# Designing an antibody against an Arabidopsis RNA helicase

The target is the ATP-binding domain of DEAD-box ATP-dependent RNA helicase 11 from Arabidopsis thaliana: IPILLAERDLMACAQTGSGKTAAFCFPIISGIMKDQHVERPRGSRAVYPFAVILSPTRELACQIHDEAKKFSYQTGVKVVVAYGGTPIHQQLRELERGCDILVATPGRLNDLLERARVSMQMIRFLALDEADRMLDMGFEPQIRKIVEQMDMPPRGVRQTMLFSATFPSQIQRLAADFMSNYIFL

The starting binder is an antibody Fv: VH: QVQLVQSGAEVKKPGASVKVSCKASGYTFTDYWIHWVRQAPGQGLEWVGWINPRHGNTFYAQKFRGRVTMTRDTSISTAYMELSRLRSDDTAVYYCARDPPDGSASSRSVDPWGRGTLVTVSS VL: QAVLTQPPSVSGAPGQRVTISCTGSSSNIGVRLDVHWYQQLPGTAPKLLIYENNKRPSGVPDRFSGSKSGTSASLAITGLQAEDEADYYCQSVDRNTKEVVFGGGTQLTVL

Predicted structure:
């Protein structure tokens, strides 16, 4: 995985498919394992994941979560999924058991952040999967709040990966705002 | 014009607490983070932490966790740093500094700085 | 290592070029981690001199320049002037702890 070794931001033209999840999950899991001794804040009700993966739908979030768990088997890396349309208390309980990688839909993640149950302060990796679809569904305000207003480490400190089938001007603006010196594939 | 005006010098005894203020003007206070950095006499710069004034979230250097509290009052555009259980080696000039929007979220440079608040801890 | 290493002092004659090094590790000076430089004149607060490796704020002369290579950064000052006599600090962010880290500082003497 040359991109992982280069530690560069990535913007990729990718259609939906099984190979896509491996392309971003492997660099994230490898990066977390490399620095697994990093101490996270204590004495808070919030969890502090090292990675967040945003997806447009519950179904895609669950698919990403299932694949990420396969890749994280026997690594000690904890993967949790959060999405709307279900009672939040079940997802809160799962989060309280620990979370290194949070796979989420934008609306539910905003809710968790507003409740101070998740913090973006320790994020090292951000992935946007099917970014054009998330924008088409009207999620740009929620995504911008998550990335820009919730204390996520800035571009240039975090590694950002953006996957999209199309690159309209709206996606190009997101890439410019969220990524630094990125590789375009 | 952007300015950060800090409270005046303090003399404290070991075990006491000190609260330093930093009043911002010339920009939208809630759009920028405030960092606190100290400098012991004749020594280098040491980062203490930041506060995001928009919602009051903070992040402290591990060395100061448990002894420092950063707060703000958005109605008067003022950030505060309180350091408790003071020791003689806490004697330093305490600066506040703004995390500027250089057109990206990738910067963690700070500009401008306040003029500093000398805190002297002596028995 | 979270500590950025600078030489304690450097000196030069007026008109000459000096450089100040800043050495870190991949966790604080790397491909993605920008280095910033501050000038602290005697008795004053630090002032931003260089940001994002090589960019100058408005009002900073072009005789100040910065660069970054590998896990090291460098501040260069050409056309040295008496008013450049100050302490200079490099600064980065540690990728793992998320803490802001400063170099130990370099005292520049103009002869």
């Amino acid at each position: 995985i040359p991109i992982l070794l280069a530690e560069r931001d990535l913007m990729a033209c990718a259609q939906t498919g099984s190979g896509k999840t491996a392309a971003f999950c492997f660099p994230i899991i490898s990066g977390i394992m490399k620095d697994q001794h990093v101490e996270r804040p204590r004495g808070s009700r919030a969890v502090y994941p090292f990675a967040v993966i945003l997806s447009p739908t519950r179904e895609l979030a669950c698919q990403i979560h299932d694949e990420a768990k396969k890749f994280s088997y026997q690594t000690g890396v904890k993967v949790v999924v959060a999405y709307g349309g279900t009672p939040i208390h079940q997802q809160l309980r799962e989060l309280e058991r620990g979370c290194d990688i949070l796979v989420a839909t934008p609306g539910r993640l905003n809710d968790l952040l507003e409740r101070a149950r998740v913090s973006m302060q320790m994020i090292r990796f951000l992935a946007l999967d099917e970014a054009d679809r998330m924008l088409d569904m009207g999620f740009e305000p929620q995504i911008r709040k998550i990335v820009e207003q919730m204390d996520m480490p800035p571009r240039g400190v975090r590694q950002t990966m953006l996957f999209s089938a199309t690159f309209p001007s709206q996606i190009q603006r997101l890439a410019a705002d969220f990524m630094s010196n990125y590789i375009f594939l | 014009q952007v300015q950060l005006v800090q409270s005046g010098a303090e003399v404290k005894k070991p075990g006491a607490s000190v609260k330093v203020s930093c009043k911002a003007s010339g920009y939208t206070f809630t759009d920028y983070w405030i960092h606190w950095v100290r400098q012991a006499p004749g020594q280098g710069l040491e980062w203490v932490g930041w506060i995001n004034p928009r919602h009051g979230n903070t992040f402290y250097a591990q060395k100061f966790r448990g002894r420092v509290t950063m707060t703000r009052d958005t109605s008067i555009s003022t950030a505060y740093m309180e350091l408790s259980r003071l020791r003689s080696d806490d004697t330093a000039v305490y600066y506040c500094a703004r995390d500027p929007p250089d057109g990206s979220a990738s910067s963690r440079s700070v500009d401008p700085w306040g003029r500093g608040t000398l805190v002297t801890v002596s028995s | 290592q979270a500590v950025l290493t600078q030489p304690p002092s450097v000196s030069g004659a007026p008109g000459q070029r000096v450089t100040i090094s800043c050495t870190g590790s991949s966790s604080n000076i790397g491909v993605r981690l920008d280095v910033h430089w501050y000038q602290q004149l005697p008795g004053t607060a630090p002032k931003l001199l260089i940001y994002e490796n090589n960019k100058r704020p408005s009002g900073v002369p072009d005789r100040f320049s910065g660069s970054k290579s590998g896990t090291s950064a460098s501040l260069a000052i050409t056309g040295l002037q008496a008013e450049d006599e100050a302490d200079y600090y490099c600064q980065s962010v540690d990728r793992n702890t998320k803490e802001v880290v400063f170099g130990g500082g370099t005292q520049l003497t103009v002869l």

H: and L: mark its heavy and light chains, each numbered sequentially; unprefixed residues belong to the target. At the start, heavy-chain loops gather around the target's Asp151, while light-chain loops meet Val157 and the stretch from Glu7 to Asp9.

All structures and binding effects here are model predictions, not experimental findings. Each design modifies the best so far, called the template, and replaces it only by doing better.

## H:Ser106 to Gly and H:Arg108 to Asn

Would you expect these changes to destabilise the complex?

Result: Yes, it is predicted to be greatly destabilised. In CDR-H3, H:Arg108 rests against Pro154 and H:Ser106 skims the same loop. The variant has no reliable placement, and neither change can be singled out.

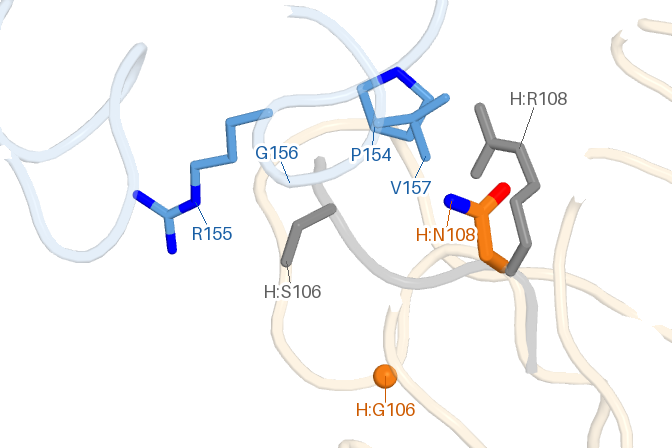
H:Ser106 to Gly and H:Arg108 to Asn on the template's pose near Pro154 to Val157, with old side chains gray, new ones orange and target residues blue. The close-ups each come from a single predicted structure, whose polar contacts are dashed; the text counts only contacts that most of the models share.

## L:Val31 to Ile

What does this change do to predicted binding?

Result: Decline, and a steep one. The CDR-L1 valine lies against Arg8. Isoleucine adds just one carbon, yet no dependable pose emerges, perhaps because room is limited.

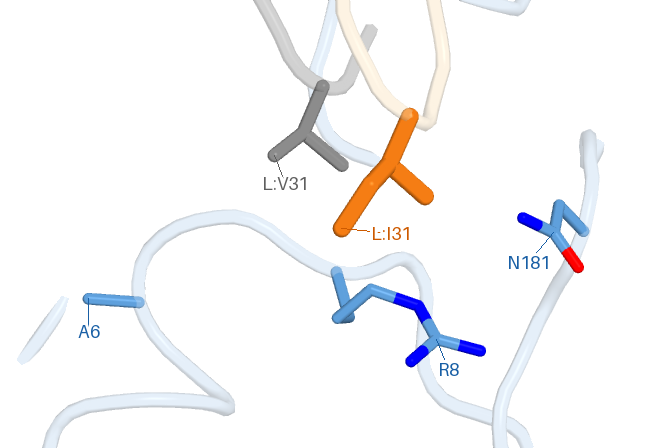
L:Val31 to Ile beside Arg8 and Asn181.

## H:Trp33 to His

Does this change disrupt association with the target?

Result: No, modelled association is strongly promoted, and this design becomes the template. The CDR-H1 tryptophan merely leans on Asp151, whereas histidine hydrogen-bonds to it. A small polar ring probably suits the carboxylate better.

The binder also shifts: H:Asp31 and H:Asn52 reach Gln149, while H:His55 releases that residue's backbone and H:Phe59 leaves Met122.

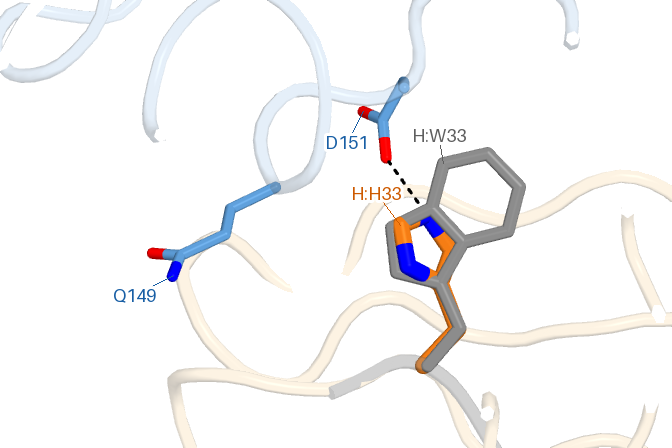
H:Trp33 to His near Gln149 and Asp151, with the old binder laid onto the new pose.

## L:Val31 to Pro and L:Arg95 to Lys

Should this pair be avoided?

Result: Yes, predicted binding drops. Valine sits against Arg8 and Asn181, but proline only grazes Ser180 and Asn181. In CDR-L3, lysine trades arginine's salt bridge with Glu7 for contact with Val157. Either loss could matter.

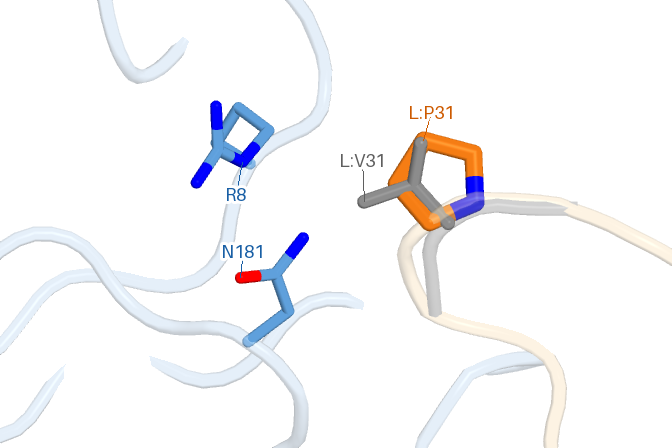
L:Val31 to Pro beside Arg8 and Asn181.

## H:Ala105 to Gly and H:Ser109 to Ala

Is this variant a poorer binder than the template?

Result: No, it is predicted to bind better, and both changes join the template. H:105 only brushes Glu148 before and after, and H:109 never holds a lasting contact, so contacts do not explain the gain. CDR-H3 may adopt its bound shape more easily.

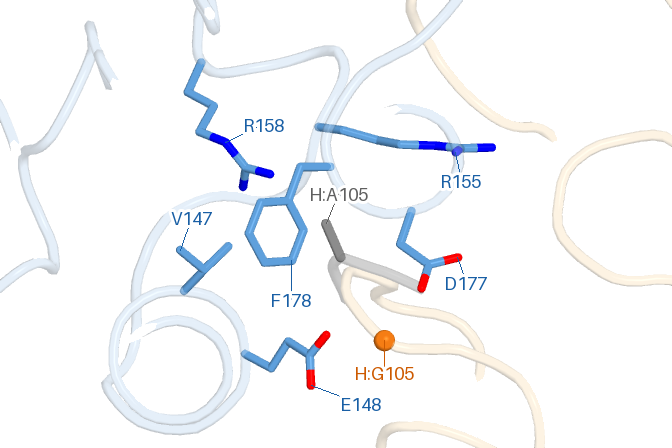
H:Ala105 to Gly near Glu148, Arg155 and Arg158.

## L:Val93 to Leu

Would you expect this change to destabilise the complex?

Result: Yes, computed stability falls sharply. Leucine keeps this CDR-L3 position's contact with Val157 and adds Pro154, but H:His55 and H:Arg108 lose their hydrogen bonds to the backbones of Glu114 and Met152. The extra bulk may unsettle the heavy chain's fit.

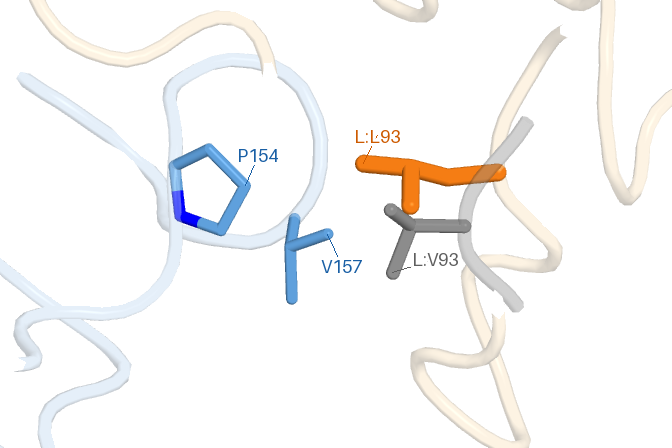
L:Val93 to Leu beside Pro154 and Val157.

## H:His33 to Ser and H:Phe59 to Gln

Which word describes this pair's effect on predicted binding?

Result: Decline. Serine hardly reaches Asp151, giving up histidine's hydrogen bond. Neither residue at H:59, in CDR-H2, steadily touches the target, so serine is the likelier cause, though it is not tested alone.

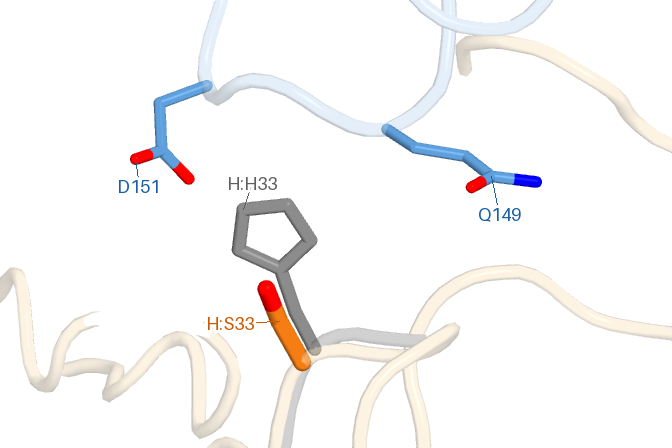
H:His33 to Ser near Gln149 and Asp151.

## H:Phe59 to Ile and H:Arg108 to Lys

Do these changes disrupt association?

Result: Yes, severe disruption is predicted. Lysine preserves the charge and the Pro154 contact, but not arginine's hydrogen bond to the Met152 backbone. Isoleucine gains only a faint touch on Gln121. Charge alone may be insufficient at H:108, although either change could contribute.

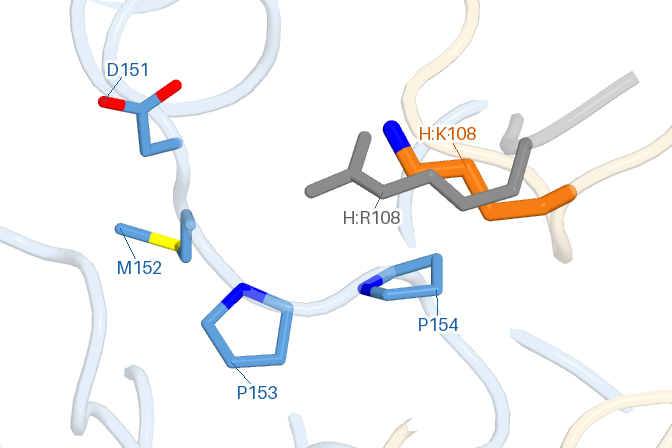
H:Arg108 to Lys beside Met152 and Pro154.

## L:Asp34 to Trp

Should this change be avoided?

Result: Yes, modelled binding weakens. The CDR-L1 aspartate forms a salt bridge with Arg155. Tryptophan instead lies across Arg155, Gly156 and Ser180, its backbone bonds to that of Gly156, and the binder shifts. The added surface apparently cannot repay the lost charge pair.

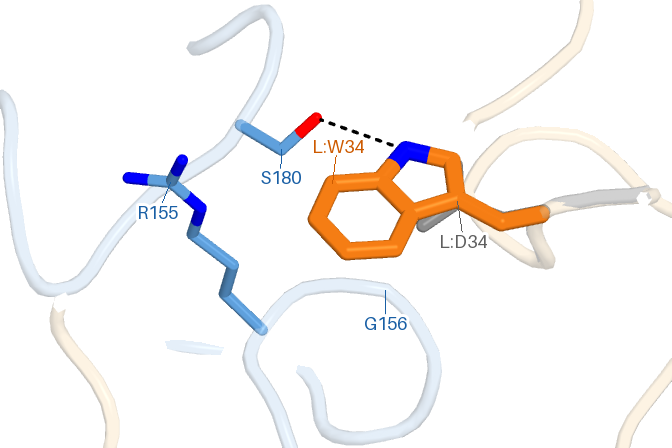
L:Asp34 to Trp near Arg155, Gly156 and Ser180, with the old binder laid onto the new pose.

## H:Arg108 to Tyr

Is this variant a poorer binder than the template?

Result: Yes, it is expected to be poorer. Tyrosine still meets Pro154 but lacks the hydrogen bond to Met152. Arginine's long reach and donor groups probably suit that backbone carbonyl better.

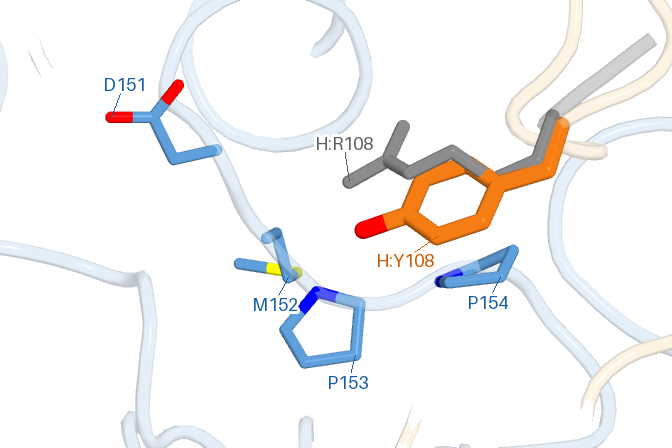
H:Arg108 to Tyr beside Met152 and Pro154.

## H:Asn52 to Leu and H:Arg108 to Tyr

Would you expect this pair to destabilise the complex?

Result: Yes, the predicted loss is large. Tyrosine again misses Met152. In CDR-H2, leucine touches Met150 and Asp151 but cannot reproduce asparagine's hydrogen bonds to Asp151 and the Gln149 backbone; H:His33 loses its bond too. Tyrosine alone costs less, suggesting that leucine adds harm.

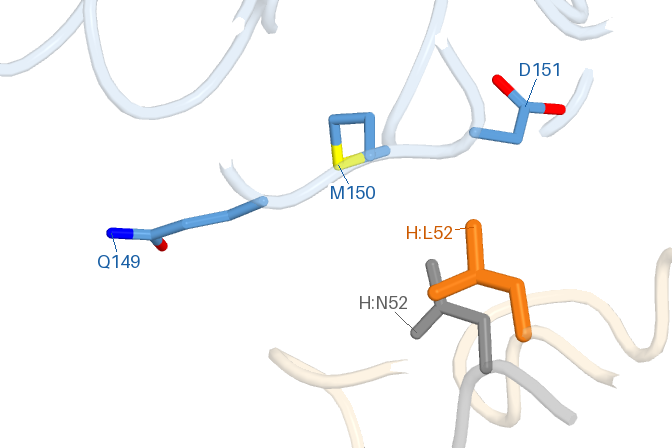
H:Asn52 to Leu near Gln149, Met150 and Asp151.

## H:Arg108 to Ile

What happens to predicted binding?

Result: Decline, by a wide margin. Isoleucine retains Pro154, but its side chain cannot hydrogen-bond to Met152. The binder also moves, and H:Asp31 and H:Asn52 lose their hold on Gln149, which may explain why it fares worse than tyrosine.

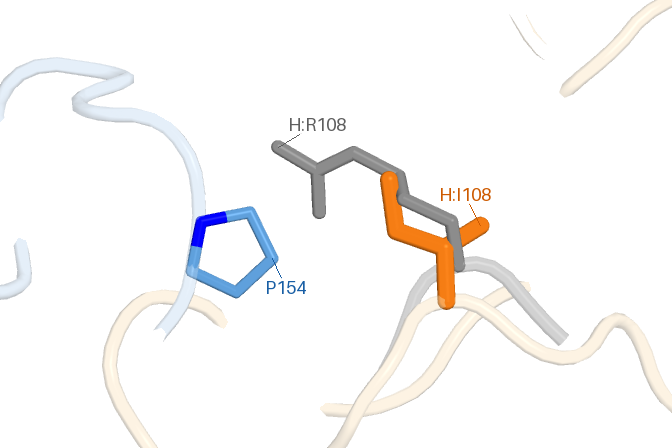
H:Arg108 to Ile beside Pro154, with the old binder laid onto the new pose.

## H:Asn52 to Tyr and L:Arg32 to Lys

Do these changes disrupt association?

Result: Yes, modelled association suffers badly. In the template, H:Asn52 bonds to Gln149 and Asp151, while L:Arg32, in CDR-L1, bonds to the Glu7 backbone. The variant's position is too uncertain to show what is lost or which change is responsible.

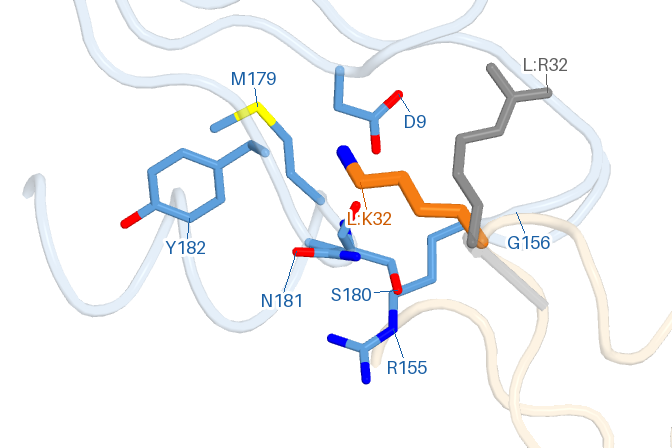
L:Arg32 to Lys on the template's pose near Asp9, Gly156 and Ser180.

## H:His55 to Tyr

Should this change be avoided?

Result: Yes, computed binding drops steeply. The CDR-H2 histidine nestles against Glu114 and hydrogen-bonds to its backbone. Tyrosine meets Met150 instead, and neighbouring H:Arg54 loses its bond to Gln149. The larger ring seems unable to take histidine's place.

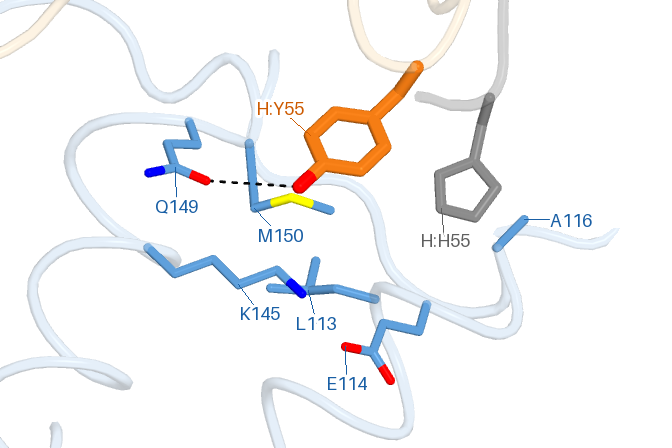
H:His55 to Tyr near Glu114, Gln149 and Met150.

## L:Arg32 to Leu

Is this variant a poorer binder than the template?

Result: Yes, it is predicted to be poorer. Leucine still touches Glu7 and Gly156 and adds Asp9 and Gln159, but the hydrogen bonds to Glu7 and Ser180 vanish and the pose shifts. This partly acidic patch probably prefers a polar, positive partner.

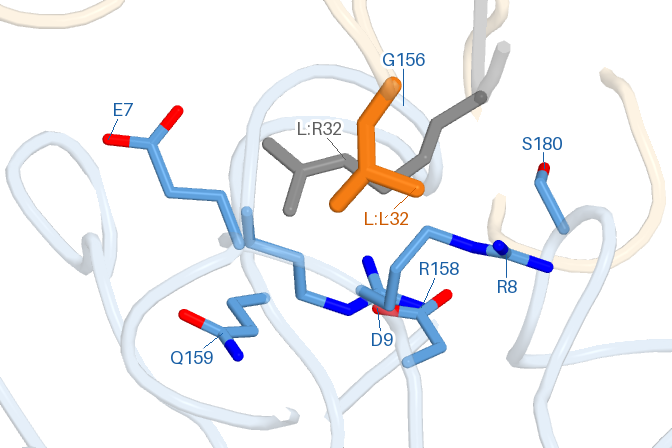
L:Arg32 to Leu near Glu7, Asp9 and Gln159, with the old binder laid onto the new pose.

## H:Asn57 to Lys

Would you expect this change to destabilise the complex?

Result: Yes, strong destabilisation is predicted. The CDR-H2 asparagine hydrogen-bonds to Asp151. Despite its complementary charge, lysine only skims Asp151 and Val118, and H:His55 loses its bond to Glu114. Geometry appears to outweigh charge here.

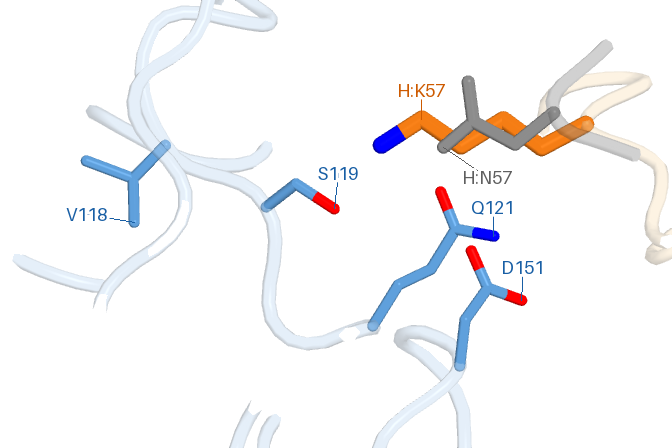
H:Asn57 to Lys near Val118, Gln121 and Asp151.

## What the target wants

The best design carries H:Trp33 to His, H:Ala105 to Gly and H:Ser109 to Ala. Its interface is confidently modelled, and it is predicted to bind far better than the starting antibody.

Its sequence is: VH: QVQLVQSGAEVKKPGASVKVSCKASGYTFTDYHIHWVRQAPGQGLEWVGWINPRHGNTFYAQKFRGRVTMTRDTSISTAYMELSRLRSDDTAVYYCARDPPDGSGSSRAVDPWGRGTLVTVSS VL: QAVLTQPPSVSGAPGQRVTISCTGSSSNIGVRLDVHWYQQLPGTAPKLLIYENNKRPSGVPDRFSGSKSGTSASLAITGLQAEDEADYYCQSVDRNTKEVVFGGGTQLTVL

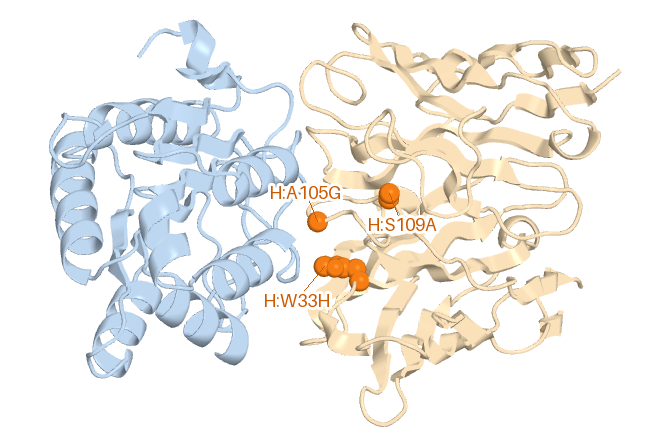
The final complex, with the target pale blue, the binder pale orange and the changed side chains as orange spheres.

The predictions favor compact hydrogen-bonding side chains around Asp151: H:His33, H:Asn52 and H:Asn57. They also favor residues that reach the target's backbone, with H:His55 at Glu114, H:Arg108 at Met152 and L:Arg32 at Glu7. Acidic L:Asp34 suits Arg155, and valine is the preferred size at L:31, against Arg8, and at L:93, against Val157. Small H:Gly105 and H:Ala109 help as a pair, with little direct contact.

The models discourage enlarging those valines, exchanging hydrogen bonds or salt bridges for hydrophobic bulk, and assuming that a suitable charge can replace a well-placed hydrogen bond.